# Interface edits in a nanobody against ribosomal protein bS6

The target was small ribosomal subunit protein bS6 from Actinomycetota.

Target sequence: MRHYELMVILDPSLDERTVAPSLENFLNVIRNDGGSVEKVDVWGRRRLAYEIDKQAEGIYVVLDLNSEPASVKELDRQLNLNETVLRTKVLRRVVEPRKAARVARAAAKAKNRPEASV

Starting nanobody, numbered sequentially along the chain: QVQLVESGGGVVQPGRSLRLSCAASGFTARFSEMGWYRQAPGKQRELVASIWEGNGDTNYADSVKGRFTISRDNSKNTMYLQMNSLKPEDTAVYYCAKIDFRPEGDEFYWGQGTQVTVSS

Computed backbone of the complex, before any changes:
């Protein structure tokens, strides 16, 4: 299992409140393969940088997933067949949580110590 | 801070080619896209081509499909626009752009622009 983030941009005519429920059937691709959906983060309606299918706006959602690579690829494929999906982008999280946590702790500790350096 | 530096513009005859480069530096978001935009005199700035920094997915304006190719060299953090079969209507200032997608809203960064003139 690997950590993925998937950005989904949806048709602006949809109701933002129904976006997360509407994705549930798609997310079963991940769950049925033993993965998990860690977060469904609705960023909201915003203007696109350029038109997609003559739409100037879209509803942005970012999904935080634990999944096998093949399952994320299949989820991405299924989403792109849906007429209400304007774009998807998959990002594999290659973050070093240990390093990021150490940097954050060091920064916080330095702020509390007048002599500390980062 | 993101900095974008374009190069490769110039004056060429119709039917010839040019290659634009955009060197990028600075911190970036987890989700970001780079692209080329152009602005002809008296017209609004328009998208020419874009490339997703993660997986390299591309998008093109209809007016340039089949003639222009966007690419990226991640080792040099440089984006390219190969412009073939240039036409007088391609004459414009070409801008490199970067879009960082964030929960609070998108951030746009622009280069200074490079002039492309197609004339006989």
């Amino acid at each position: 299992m690997r950590h993925y983030e998937l950005m989904v941009i949806l048709d602006p005519s949809l109701d933002e409140r129904t976006v997360a429920p509407s994705l549930e059937n798609f997310l079963n691709v991940i769950r049925n393969d033993g993965g998990s959906v860690e977060k469904v983060d609705v960023w909201g309606r915003r203007r696109l940088a350029y038109e997609i299918d003559k739409q100037a706006e879209g509803i942005y959602v970012v999904l935080d997933l634990n999944s096998e690579p093949a399952s994320v690829k299949e989820l991405d494929r299924q989403l792109n067949l849906n007429e209400t999906v304007l774009r998807t982008k998959v990002l594999r999280r290659v973050v070093e949580p240990r390093k990021a946590a150490r940097v954050a702790r060091a920064a916080a500790k330095a702020k509390n110590r007048p002599e500390a350096s980062v | 801070q993101v900095q974008l530096v374009e190069s490769g513009g110039g004056v060429v005859q119709p039917g010839r080619s040019l290659r634009l480069s955009c060197a990028a530096s600075g911190f970036t978001a987890r989700f970001s896209e780079m692209g080329w935009y152009r602005q002809a005199p008296g017209k609004q700035r328009e998208l020419v081509a874009s490339i997703w920094e993660g997986n390299g997915d591309t998008n093109y304006a209809d007016s340039v499909k089949g003639r222009f190719t966007i690419s990226r060299d991640n080792s040099k953090n440089t984006m390219y626009l190969q412009m073939n079969s240039l036409k007088p209507e391609d004459t414009a200032v070409y801008y490199c752009a970067k879009i960082d997608f964030r929960p609070e809203g998108d951030e746009f960064y622009w280069g200074q622009g490079t002039q492309v003139t197609v004339s006989s």

All structures and changes in binding were computed predictions, and none was measured experimentally.

Step 1. Arg102Gly/Gly105Glu/Phe108Tyr altered the binder's CDR3 loop, where Arg102 hydrogen-bonded through its backbone to target Arg46, Gly105 grazed that arginine, and Phe108 rested on target Ala49. The edits were expected to reduce affinity sharply. The new residues kept these contacts, but binder Ile99 left target Ala49. Glycine at 102 may have loosened the loop, although the contacts explained little of so large a loss.

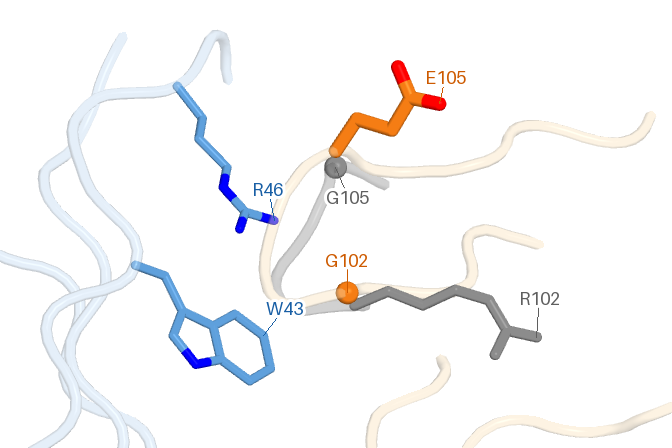
Arg102Gly and Gly105Glu near target Trp43 and Arg46, with old side chains gray, new ones orange and target residues blue. In every panel, a dashed line is a polar contact in that particular model; the text follows the consensus of the predictions, so the two can differ.

Step 2. Trp52Phe/Phe101Ile/Arg102Gly shrank three binder residues: Trp52 against target Lys89, Phe101 against target Met7 and Tyr60, and Arg102 beside target Arg46. A large reduction in affinity was predicted. The binder could not be placed reliably, possibly because it had lost aromatic surface and gained flexibility.

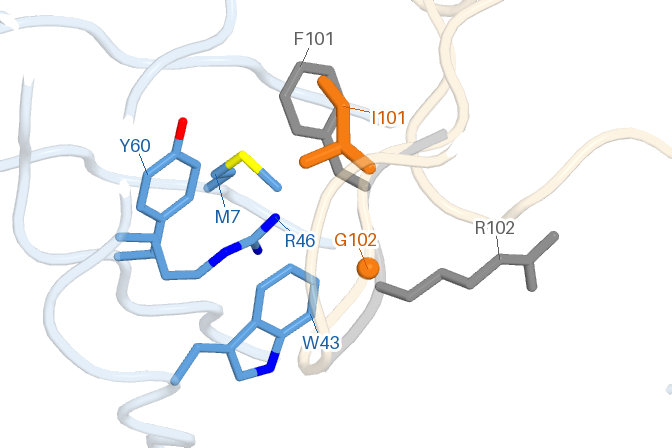
Phe101Ile and Arg102Gly with target Met7, Trp43, Arg46 and Tyr60.

Step 3. Glu33Lys/Gly105Tyr/Phe108Tyr reversed the charge of a CDR1 glutamate that bonded to target Tyr50 and Arg87, and changed the residues beside target Arg46 and Ala49. Expected affinity fell steeply, and no dependable binding geometry emerged. Lysine may have repelled target Arg87, but its effect was not isolated.

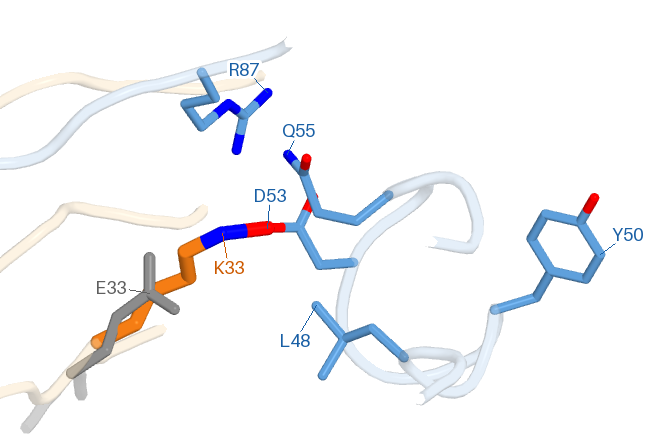
Glu33Lys near target Tyr50 and Arg87.

Step 4. Arg30Val/Trp52Glu/Phe108Lys replaced an arginine paired with target Glu5 and the rings lying on target Lys89 and Ala49. This set was expected to reduce affinity greatly. The complex was uncertain, plausibly because a salt bridge was removed while two nonpolar surfaces became charged.

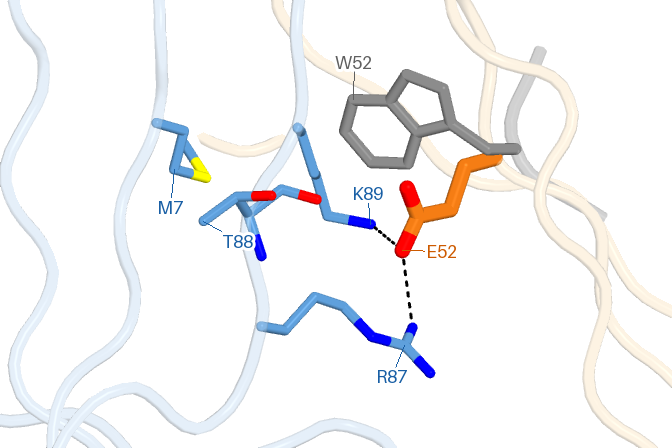
Trp52Glu near target Met7, Arg87 and Lys89.

Step 5. Ser50Tyr/Arg102Leu/Phe108Ala changed a serine at the edge of target Tyr50 and the residues contacting target Arg46 and Ala49. Affinity was predicted to decline. The binder's new Tyr50 met target Arg87, its Ile99 reached target Tyr50, and its Leu102 kept the backbone bond. Binder Ala108 scarcely reached target Ala49, so lost packing there may have contributed.

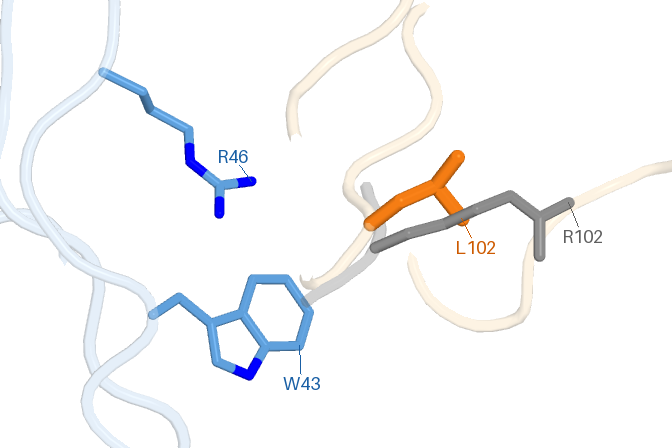
Arg102Leu beside target Trp43 and Arg46.

Step 6. Gly105Tyr alone put a ring on a residue that had only brushed target Arg46. The edit was expected to reduce affinity severely. No reliable pose was found, suggesting that this version of CDR3 needed glycine's small size or backbone freedom.

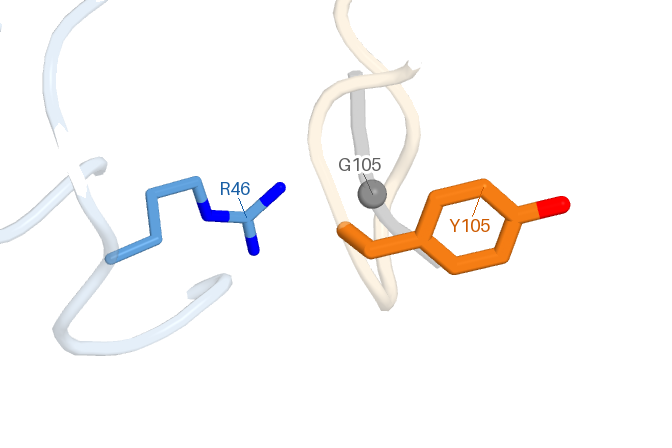
Gly105Tyr beside target Arg46.

Step 7. Asn55Asp/Phe101Tyr/Arg102Leu changed a CDR2 asparagine with no steady contact, the ring on target Met7 and Tyr60, and the backbone partner of target Arg46. The variant was expected to enhance affinity and replaced the starting design as the parent sequence. Binder Asp55 formed a salt bridge with target Lys89, while Tyr101 and Leu102 preserved the earlier contacts. Adding an acid and removing an arginine probably suited this basic surface, though no single edit could be credited.

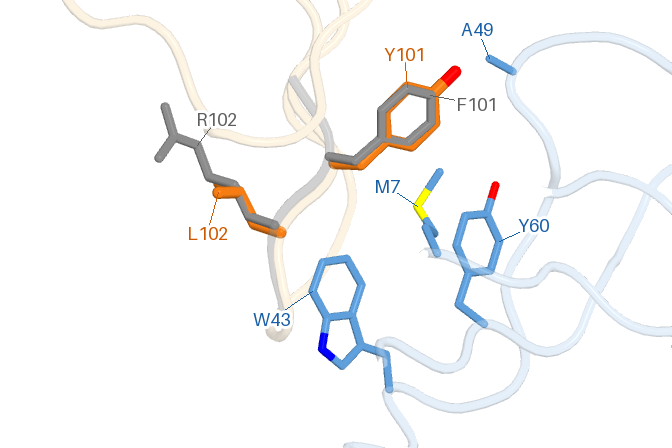
Phe101Tyr and Arg102Leu with target Met7, Trp43, Ala49 and Tyr60.

Step 8. Asp106Asn neutralized a CDR3 residue that formed a salt bridge with target Arg46. Predicted affinity rose, and the edit joined the parent sequence. The asparagine hydrogen-bonded to target Arg46, Tyr60 and the Arg47 backbone, and binder Tyr101 gained contact with target Ala49. An amide can both donate and accept hydrogen bonds, and this network apparently outweighed the lost ion pair.

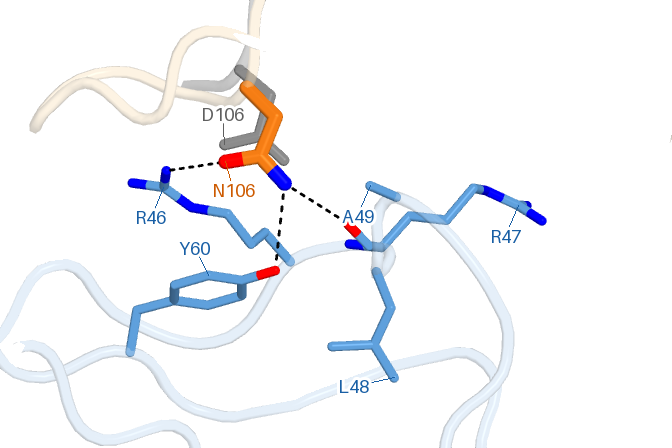
Asp106Asn among target Arg46, Arg47, Ala49 and Tyr60.

Step 9. Ile99Thr/Tyr101Phe/Asn106Asp changed an isoleucine on target Ala49 and restored the starting residues at two positions contacting target Tyr60. The combination was expected to reduce affinity markedly. Binder Thr99 still touched target Ala49, and Asp106 bonded to target Arg46 and Tyr60 but not to the Arg47 backbone. Binder framework residues Tyr37 and Leu47 lost target Ala49 and Tyr50, respectively, suggesting a looser hold along that target loop.

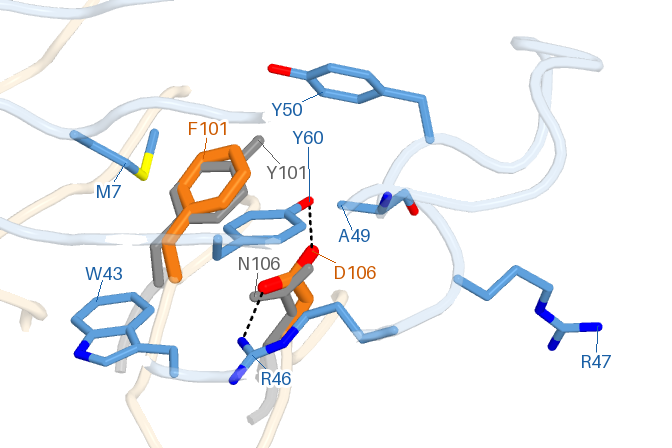
Tyr101Phe and Asn106Asp with target Met7, Arg46, Arg47 and Tyr60.

Step 10. Trp52Tyr/Pro103Phe/Asn106Leu replaced the tryptophan now spanning target Met7, Arg87 and Lys89, the proline on target Trp43, and the amide bonded to target Arg46, Arg47 and Tyr60. Computed affinity dropped far below that of the parent sequence, and the binder's position was unresolved. Leucine cannot form the amide's hydrogen bonds, and losing proline may also have reshaped CDR3.

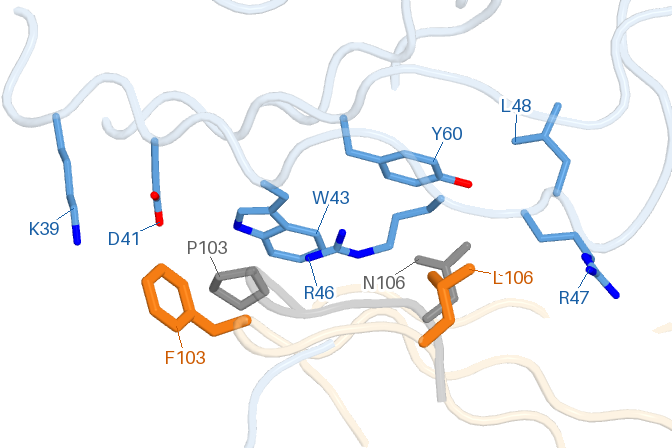
Asn106Leu and Pro103Phe near target Trp43, Arg46, Arg47 and Tyr60.

Step 11. Gly105Tyr was applied to the current parent sequence, in which the glycine still grazed target Arg46. It was expected to leave affinity about unchanged and was not retained. The tyrosine's backbone bonded to target Arg46, and binder Asn106 packed against that arginine. These gains may have been offset as binder Glu33 lost target Tyr50 and binder Trp52 lost target Met7. The contrast with step 6 indicated that the edit's cost depended on the surrounding sequence.

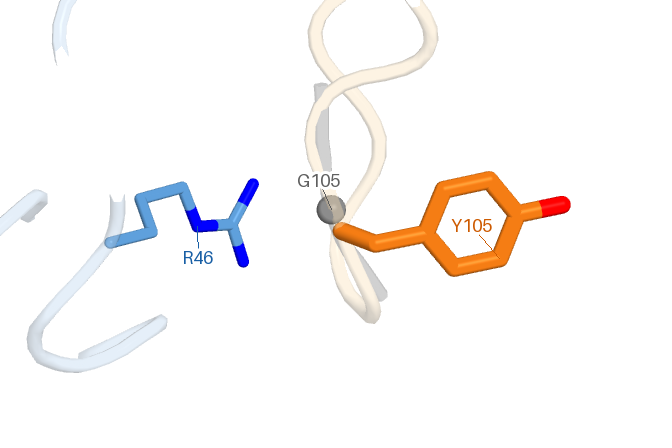
Gly105Tyr next to target Arg46.

Step 12. Phe31Lys/Trp52Gly/Pro103Phe replaced the ring covering target Glu5, Met7, Val62, Lys89 and Leu91, the tryptophan sharing that patch, and the proline on target Trp43. A much lower affinity was predicted. No trustworthy complex resulted, probably in part because the target's strands lost two aromatic partners.

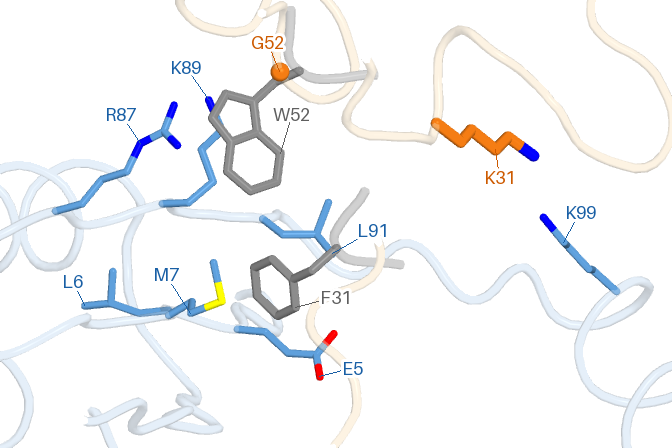
Phe31Lys and Trp52Gly, laid onto the earlier design's pose, near target Glu5, Met7, Lys89 and Leu91.

Step 13. Glu53Ile/Glu104Gly/Phe108Met replaced a glutamate without a steady contact, another that skimmed target Arg46, and the ring on target Ala49. The edits were expected to enhance affinity and entered the parent sequence. The new residues made little or no target contact, but binder Ser50 and Ile99 settled against target Tyr50 as binder Tyr101 left target Ala49. The benefit therefore seemed indirect and could not be assigned to one edit.

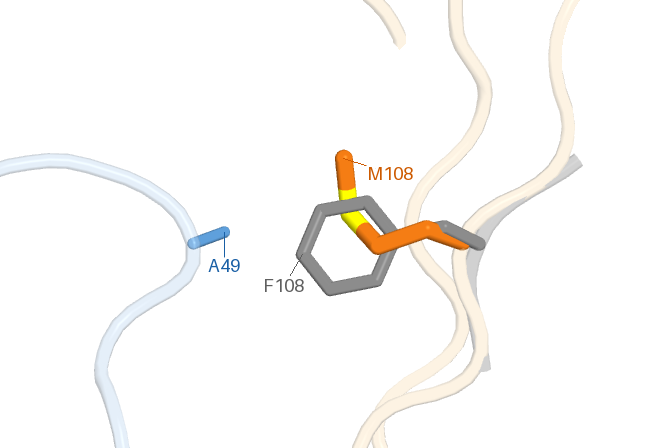
Phe108Met beside target Ala49.

Step 14. Phe31Trp/Trp52Gly/Pro103Tyr altered the two rings over target Met7 and Lys89 and the proline on target Trp43. Modelled affinity fell heavily. The binder shifted, with Trp31 reaching target Leu6 but losing Val62, and Tyr103 extending to target Arg113. Binder Gly52 hardly met target Lys89, and a new salt bridge from binder Glu33 to that lysine apparently did not make up for the lost packing.

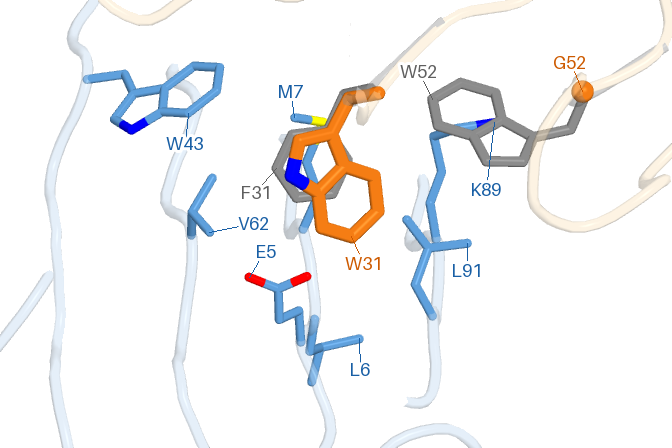
Phe31Trp and Trp52Gly near target Leu6, Met7, Val62 and Lys89, with the old binder laid onto the new pose.

Step 15. Glu33Phe/Leu102Phe/Gly104Trp put rings in place of the glutamate bonded to target Tyr50 and Arg87 and of two residues beside target Arg46. This was expected to reduce affinity substantially. Binder Phe33 lay on target Ala49 and Tyr50 without either polar bond, while contacts at 102 and 104 were unchanged. Binder Ser50 and Ile99 lost target Tyr50, and Trp52 lost target Arg87, suggesting that the glutamate had helped organize this region.

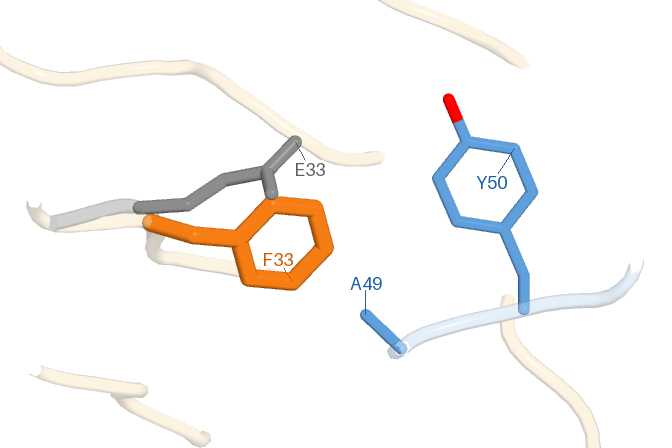
Glu33Phe near target Ala49 and Tyr50, with the old binder laid onto the new pose.

Step 16. Tyr101Glu exchanged the ring on target Met7 and Tyr60 for an acid. Reduced affinity was expected. The glutamate touched both residues and hydrogen-bonded to target Tyr60, while binder Arg30 gained packing against target Glu5 and binder Ser50 lost target Tyr50. The cost of placing a charge against this largely nonpolar patch probably exceeded the gains.

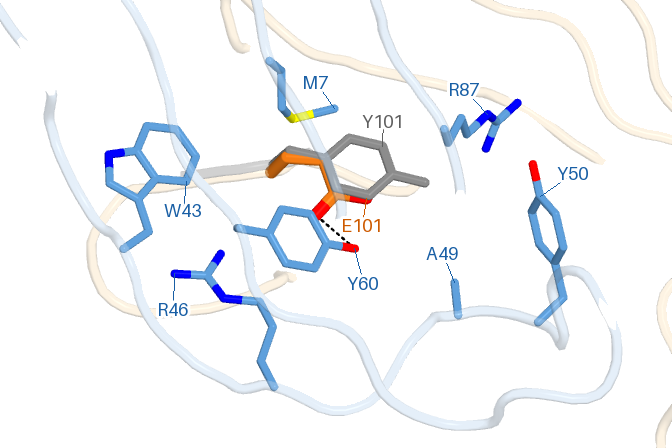
Tyr101Glu with target Met7 and Tyr60.

Step 17. Trp52Phe/Tyr101Ile/Asn106Asp changed two rings contacting target Met7 and the amide bonded to target Arg46, Arg47 and Tyr60. The set was expected to reduce affinity strongly. Binder Phe52 touched target Lys89 and Leu91 but left Met7 and Arg87, and binder Ile101 added target Trp43. Binder Asp106 made only a salt bridge to target Arg46, and several contacts with target Ala49 and Tyr50 disappeared. As in step 9, losing the amide probably contributed.

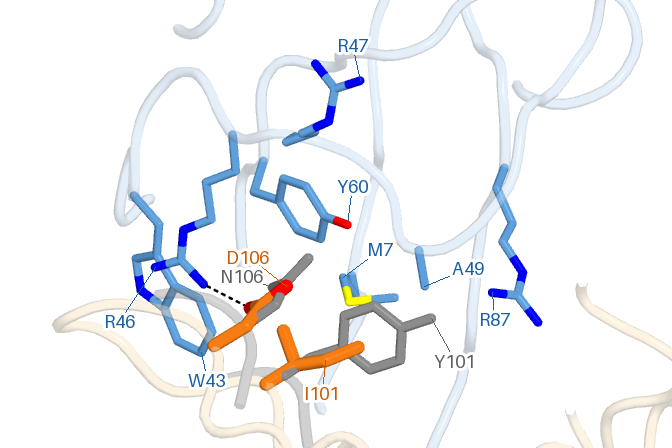
Tyr101Ile and Asn106Asp with target Met7, Trp43, Arg46 and Tyr60.

The best design came from step 13 and carried Glu53Ile/Asn55Asp/Phe101Tyr/Arg102Leu/Glu104Gly/Asp106Asn/Phe108Met. Its interface was modelled with confidence, and its predicted affinity was far above that of the starting design.

Final sequence: QVQLVESGGGVVQPGRSLRLSCAASGFTARFSEMGWYRQAPGKQRELVASIWIGDGDTNYADSVKGRFTISRDNSKNTMYLQMNSLKPEDTAVYYCAKIDYLPGGNEMYWGQGTQVTVSS

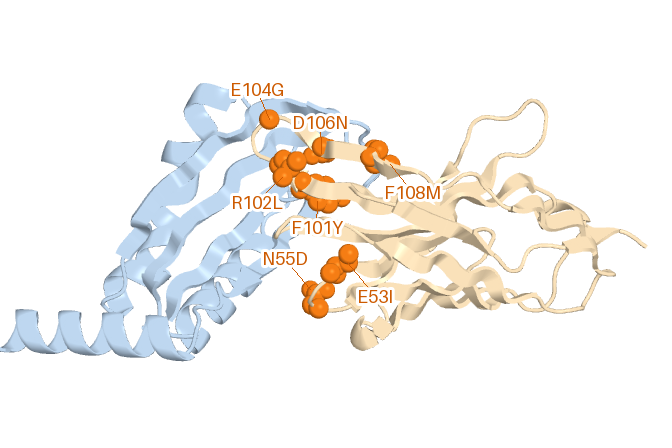
The final complex, with the target pale blue, the binder pale orange and side chains that differ from the start as orange spheres.

The predictions favored a binder with aromatic Phe31, Trp52 and Tyr101 over the target's strands around Met7. Complementary charges bordered this patch, with binder Arg30 facing target Glu5, Glu33 facing target Arg87, and Asp55 and Asp57 facing target Lys89. Binder Glu33, Leu47, Ser50, Asn59 and Ile99 surrounded target Tyr50, and binder Pro103 rested on target Trp43. Binder position 102 bonded through its backbone and did not need arginine. The clearest single preference was for a neutral, hydrogen-bonding asparagine over aspartate at 106.

The predictions disfavored glutamate at binder position 101, and tyrosine at 105 was at best neutral. They also argued against shrinking Trp52, replacing Phe31, removing the acid at 33 or putting an aromatic ring at 103, although these edits were only tested in combinations.